# Binder replacements against a Nocardia DUF4254 protein

The target is a DUF4254 domain-containing protein from Nocardia.

Target sequence: MELPTKEQVLDAVRIAPRGGHPVLDSAYLLAGLHKHRPHAKTVAVVAIDTHRTRIVHDIDRWVAVELPLPPGGAHMHTESVGTVVDRLAEYSVAAHAALYTEPEWAIHAAWDRLAQLAIGYEDLVHEVSAGLRRLPSYEFVY

Starting minibinder: SSDEEAKKILKILEDFYDNKIDDYGGDDEEEALISAIFYIVLDFVARGKGRKLLKKIFKFIRKIAKKIEKIKK

The predicted pose of the binder on its target:
């Protein structure tokens, strides 16, 4: 089972996935948490952020278990896969919310931030895939 | 060109709003269509061109989003 595409993640943020892919299920949960966070009281915000942290960790655990580790990819990145998925959910929720209330320049800014992050996720998926394709089984001995 | 692509995007949005949005029932096929529309716009924004018509595009996306919210209620 591969990392989902940016399109699959962005779908899962809007539309409850059918299940069967832990990263997509996690993206949907993260989106719900980001939808509630701006309206939550301080104590509830702590609980929301604790839950988001657990979900991010679950994504990164899935990546570590299900995908052969690319030797340079994980420790060359400043952010984990789980962190990028969490931010995709945050920016997607914000971009769609902006459509209802914000002036057009703010909508554009929110959508541009989401678009650039989606490219970053796509690049991350490419690096992981390239590492898996280019790294023979010798990595498992290491 | 980016202006031609922006005009095509506007046409897609107009056709959806005028002809299909009132039939929105929220099933998986309709949600996938709305996601495809948002992707087309998101992808266009990512390329950083077509600023002349981008304001109109966001105006239409807003109209679509508000209409769907009303229907879902």
């Amino acid at each position: 089972m591969e990392l989902p595409t940016k399109e699959q993640v962005l779908d899962a943020v809007r539309i409850a996935p059918r299940g069967g892919h832990p990263v997509l299920d996690s993206a949907y949960l993260l989106a719900g948490l980001h939808k509630h966070r701006p309206h939550a009281k301080t104590v509830a915000v702590v609980a929301i952020d604790t839950h988001r942290t657990r979900i991010v960790h679950d994504i990164d655990r899935w990546v570590a278990v299900e995908l052969p580790l690319p030797p340079g990819g994980a420790h060359m990145h400043t952010e984990s896969v789980g962190t990028v998925v969490d931010r995709l959910a945050e920016y997607s929720v914000a971009a769609h919310a902006a459509l209802y209330t914000e002036p057009e320049w703010a909508i554009h800014a929110a959508w541009d931030r989401l678009a650039q992050l989606a490219i970053g996720y796509e690049d991350l998926v490419h690096e992981v895939s390239a590492g898996l394709r280019r790294l023979p089984s010798y990595e498992f001995v290491y | 060109s980016s202006d031609e692509e922006a005009k095509k995007i506007l046409k897609i949005l107009e056709d959806f709003y005028d002809n299909k949005i009132d039939d929105y029932g929220g099933d998986d096929e309709e949600e996938a269509l709305i996601s495809a529309i948002f992707y087309i716009v998101l992808d266009f924004v990512a390329r950083g061109k077509g600023r002349k018509l981008l304001k109109k595009i966001f105006k239409f996306i807003r109209k679509i989003a508000k209409k769907i919210e009303k229907i879902k209620k």

Every structure and outcome here is a computed prediction, unconfirmed by experiment.

## Around target D11, R14 and L99

Problem. Binder S35, in helix 2, hydrogen-bonds to target D11 and R14. Does S35L help, hurt or leave predicted binding unchanged?

Solution. It hurts badly, and no reliable bound arrangement emerges. Leucine probably brings unwelcome bulk while removing a hydroxyl suited to these charged partners.

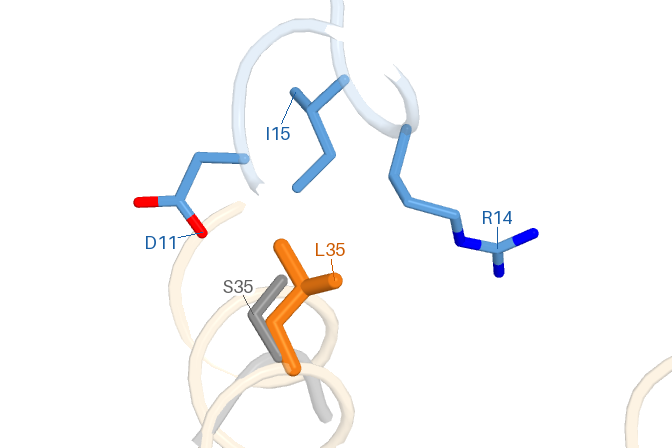
S35L near target D11, R14 and I15, with the old side chain gray, the new one orange and target residues blue. Here and below, any dashes link polar atoms that lie close in one sampled model; only those that persist from model to model count as bonds in the text.

Problem. In binder helix 3, F58 rests against target I107, H108 and W111, while R62 hydrogen-bonds to the backbone of target L99 and E102. Is the F58H/R62T variant predicted to bind worse than the working design?

Solution. Yes, far worse, and its placement is uncertain. Histidine is more polar than phenylalanine and threonine lacks arginine's reach, so either could be responsible.

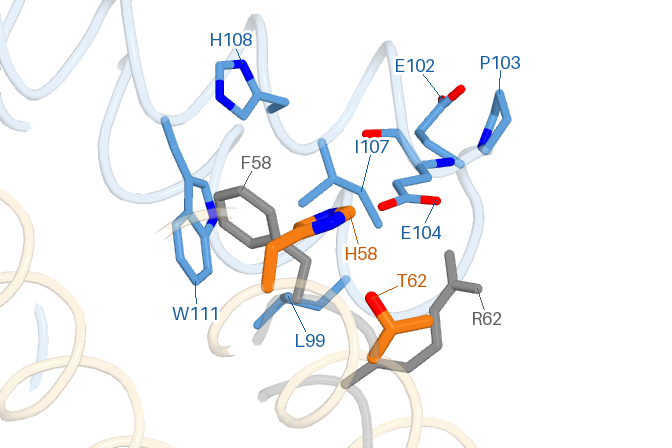
F58H and R62T near target L99, E102, I107, H108 and W111.

Problem. Binder Y39, in helix 2, lies against target E7, L10 and D11, hydrogen-bonding to D11 and to the backbone of E7 and D11. Should Y39N be prioritized for making?

Solution. Yes, predicted binding rises. N39 keeps only a hydrogen bond to target D11. Binder V45 and A46 now reach target A115 and I119, although S35 loses its bond to target R14. The smaller side chain may let the helix settle closer. Y39N enters the working design.

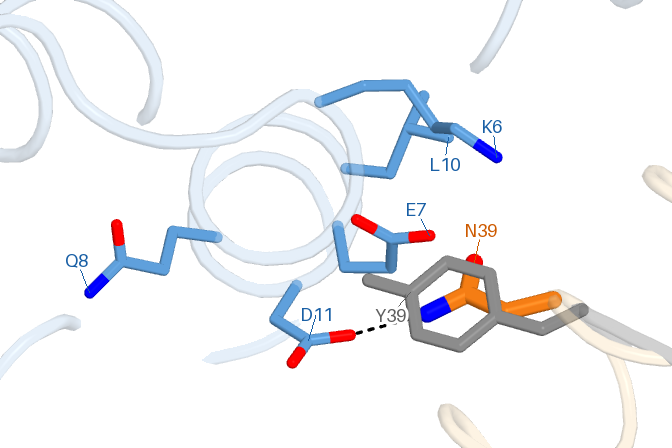
Y39N near target E7, L10 and D11.

Problem. Binder S35 now bonds to target D11 alone, and I61, in helix 3, touches target L99 and W111. Would S35E with I61F mature affinity?

Solution. No, predicted affinity erodes sharply. F61 keeps the same partners. E35 forms a salt bridge with target R14, while binder E31 loses its own. E35 also sits near the negative target D11, so repulsion is plausible, though the larger ring at 61 may contribute.

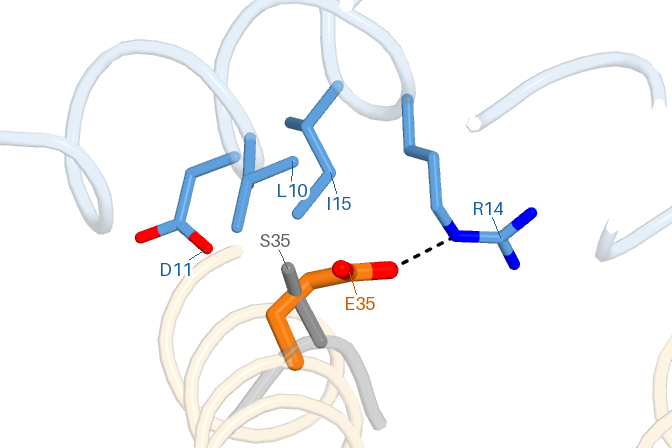
S35E near target D11, R14 and I15.

Problem. Binder E31, in helix 2, pairs with target R14 and touches I15. Binder A65, in helix 3, meets target L99 and Y100. Does E31L with A65R hold the target more firmly?

Solution. No, much less firmly in the prediction. L31 cannot form the salt bridge and only grazes target I15. R65 keeps alanine's partners but brings charge to a largely nonpolar patch. Either replacement could account for the loss.

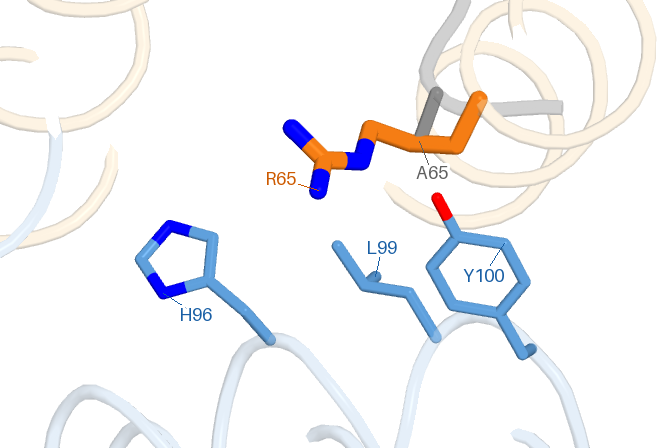
A65R near target H96, L99 and Y100.

## The target's L99–E102 backbone and R14

Problem. Binder R62 donates hydrogen bonds to the backbone of target L99 and E102. Is R62H a downgrade?

Solution. Yes, a large predicted downgrade. H62 keeps the bond to target L99 and touches I107 but loses E102, and binder I61 leaves target W111. A short, mostly neutral ring probably cannot substitute for a long, positive donor.

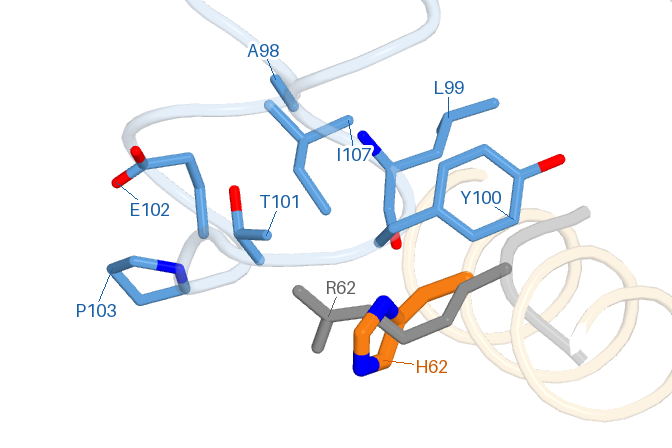
R62H near target L99, E102 and I107.

Problem. Binder I34, in helix 2, only brushes target R14. Is I34L helpful, harmful or neutral?

Solution. It is predicted to be neutral. L34 is just as peripheral, which likely explains why a similar hydrophobic side chain changes little. The working design keeps I34.

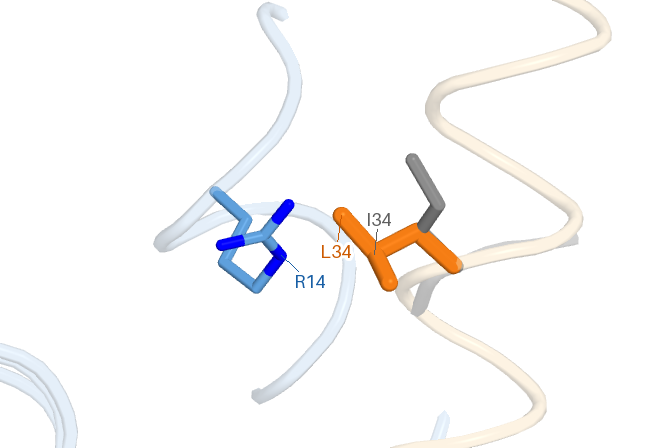
I34L near target R14.

Problem. Binder F58 contacts target I107, H108 and W111, and R62 bonds to the target backbone. Does the F58M/R62Y variant bind worse?

Solution. Yes, the prediction is far worse, and the binder shifts position. M58 touches target L99 and W111, while Y62 lies against R14, H96, L99 and W111 without the backbone bonds. Binder E31 and N39 also lose their polar links to target R14 and D11. Altering both helix 3 contacts may unseat the whole interface.

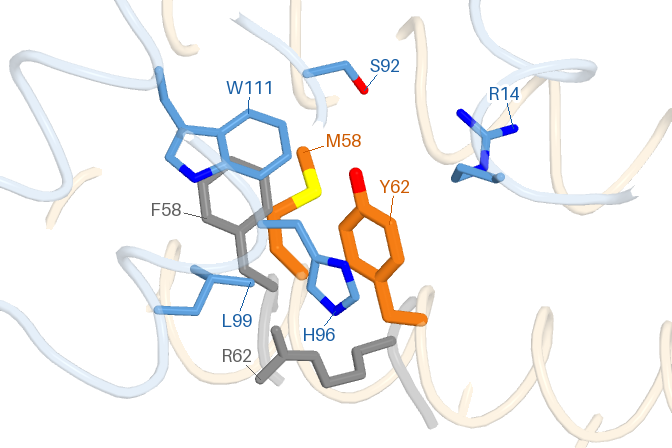
R62Y and F58M near target R14, H96, L99 and W111, with the old binder laid onto the new pose.

Problem. Binder R62 still bridges the backbone of target L99 and E102. Does R62K deserve priority?

Solution. Not particularly, as predicted binding is about the same. K62 keeps only the bond to target E102. Since histidine keeps only the L99 bond and fares badly, reaching E102 with a positive group appears to matter more. The working design keeps R62.

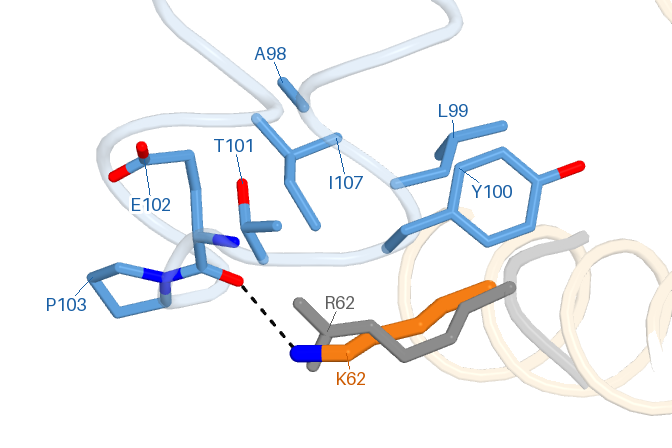
R62K near target L99, E102 and I107.

## Along the target helix from E104 to I119

Problem. Binder V45, in helix 2, sits against target D112 and A115. Is V45E an affinity-maturing replacement?

Solution. No, predicted affinity drops steeply. E45 retains both contacts and hydrogen-bonds to target H108, but its carboxylate lies close to D112. Repulsion there probably outweighs the new bond.

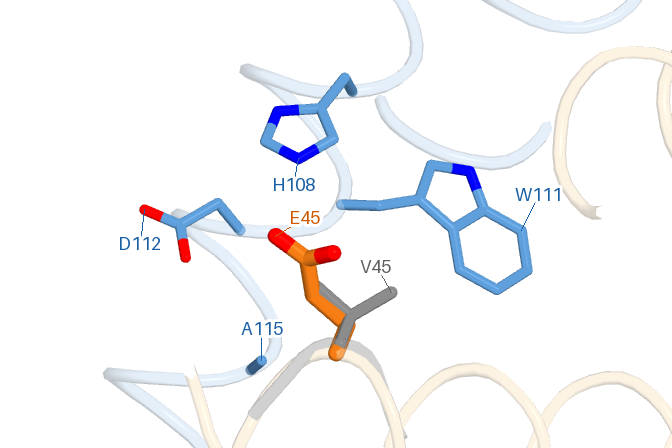
V45E near target H108, D112 and A115.

Problem. Binder A46, in helix 2, touches target I119. Does A46F give a firmer grip than the working design has?

Solution. No, the modelled grip is weaker. F46 reaches target A115, Q116 and I119, but binder V45 loses A115. The ring may prop the helix away, so broader contact need not mean a better fit.

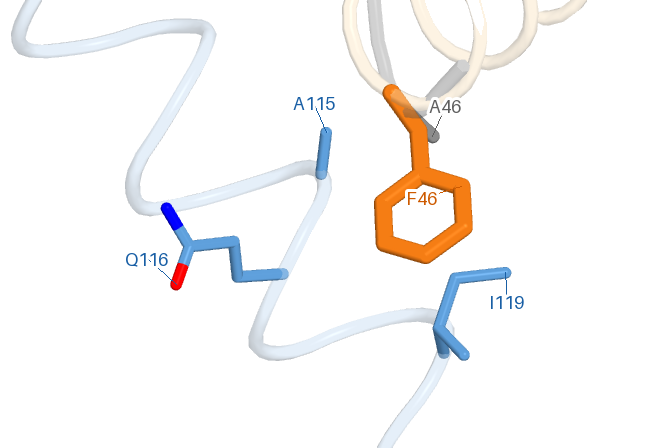
A46F near target A115, Q116 and I119.

Problem. Binder F58 lies on target I107, H108 and W111, and neighboring K59 forms a salt bridge with target E104. Should F58W with K59Q count as a downgrade?

Solution. No, it is predicted to be a lateral move. W58 keeps those partners and adds target E104, which Q59 scarcely reaches. A larger aromatic seems tolerated, though opposing effects could cancel. Neither replacement is kept.

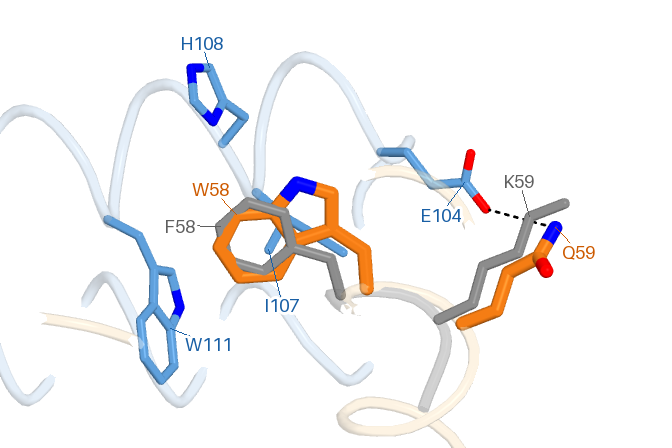
F58W and K59Q near target E104, I107, H108 and W111.

Problem. In binder helix 2, L42 nestles against target W111, L114 and A115, while D43 pairs with target K6 close to the like-charged E7. How does L42I with D43Y rate?

Solution. It greatly hurts predicted binding. I42 keeps leucine's partners and adds target L10, whereas Y43 makes no lasting contact. Losing the salt bridge may be costly, but isoleucine's different branching could also fit poorly.

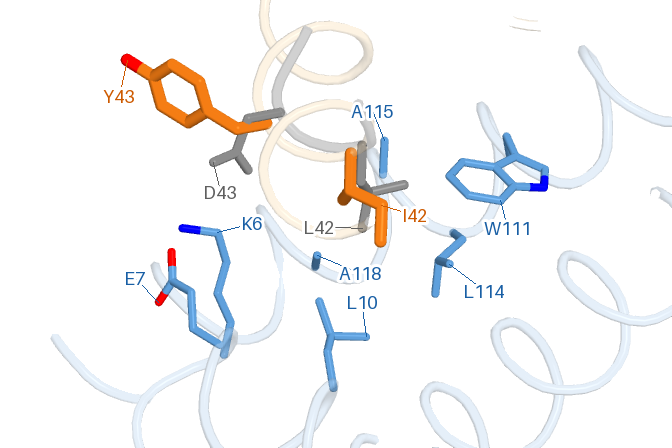
L42I and D43Y near target K6, E7, L10, W111, L114 and A115.

## Around target R14 and H96

Problem. Binder F38, in helix 2, contacts target R14, H96 and W111, and A65 contacts target L99 and Y100. Is the F38Y/A65L variant a worse binder?

Solution. No, it is predicted to be better. Y38 adds a hydrogen bond to target H96 and contact with L99, and L65 extends to H96. Binder S35 bonds to target R14 again, while E31 loses its salt bridge. Fuller coverage around H96 is a plausible cause, though neither replacement is tested alone. Both enter the working design.

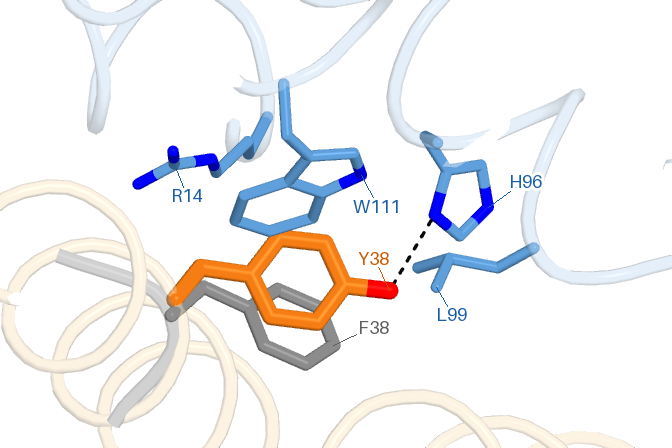
F38Y near target R14, H96, L99 and W111.

Problem. Binder Y38 hydrogen-bonds to target H96 and touches R14, L99 and W111. Binder V45 now meets target W111 and D112. Should Y38F with V45L be prioritized?

Solution. No, predicted binding falls a long way. F38 keeps the packing without the hydrogen bond, and L45 touches only target W111. Binder S35 and N39 also lose bonds to target D11 and R14. The hydroxyl may matter, but the extra bulk at 45 prevents a clean attribution.

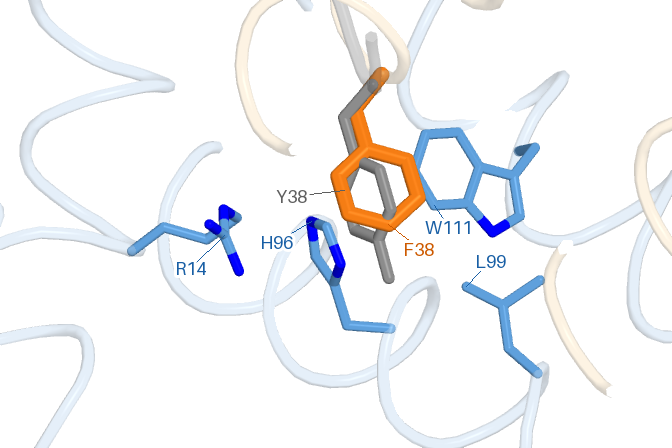
Y38F near target R14, H96, L99 and W111.

Problem. Binder S35 bonds to target D11 and R14, and I61 touches target L99. Would S35L with I61L mature affinity?

Solution. No, predicted affinity declines. L61 adds target W111, while L35 rests on D11, R14 and I15 without serine's hydrogen bonds. Binder N39 also loses its bond to target R14. The earlier result for S35L alone makes it the likelier cause.

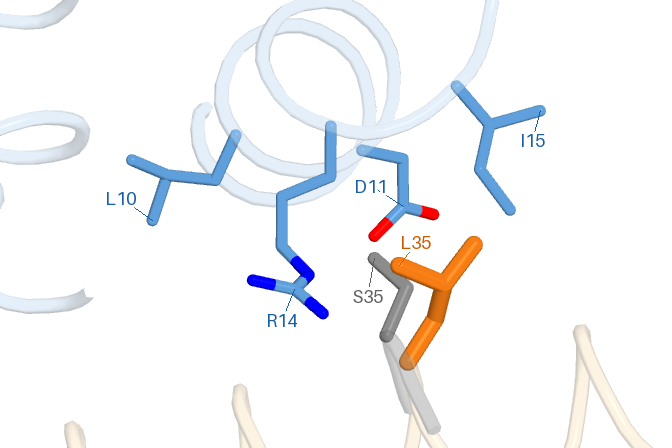
S35L near target D11, R14 and I15.

## What the target wants

The best design carries F38Y, Y39N and A65L. It is predicted to bind far better than the start, with a confidently modelled interface.

Final sequence: SSDEEAKKILKILEDFYDNKIDDYGGDDEEEALISAIYNIVLDFVARGKGRKLLKKIFKFIRKILKKIEKIKK

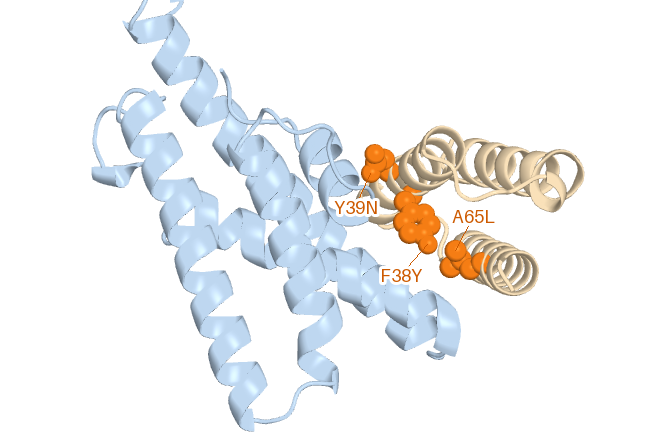
The final complex, with the target pale blue, the binder pale orange and the side chains that differ from the start as orange spheres.

The predictions favor a hydrophobic center bordered by well-placed polar groups. Binder Y38, V41, L42, V45 and F58 surround target W111, while binder I61 and L65 cover target L99. Position 58 appears to suit a large aromatic. Tyrosine at 38 and leucine at 65, both reaching target H96, are favored as a pair.

At the edges, the predictions favor small hydrogen-bonding residues, serine at 35 and asparagine at 39, facing target D11 and R14. Position 62 suits arginine or lysine, long enough to reach the backbone of target E102. Binder D43 against target K6 seems worth keeping, although its role is not isolated.

The predictions argue against acidic residues at 45 and probably 35, beside target D112 and D11. They also disfavor leucine at 35, a bulky ring at 46, and histidine at 62, with threonine and tyrosine there suspect as well.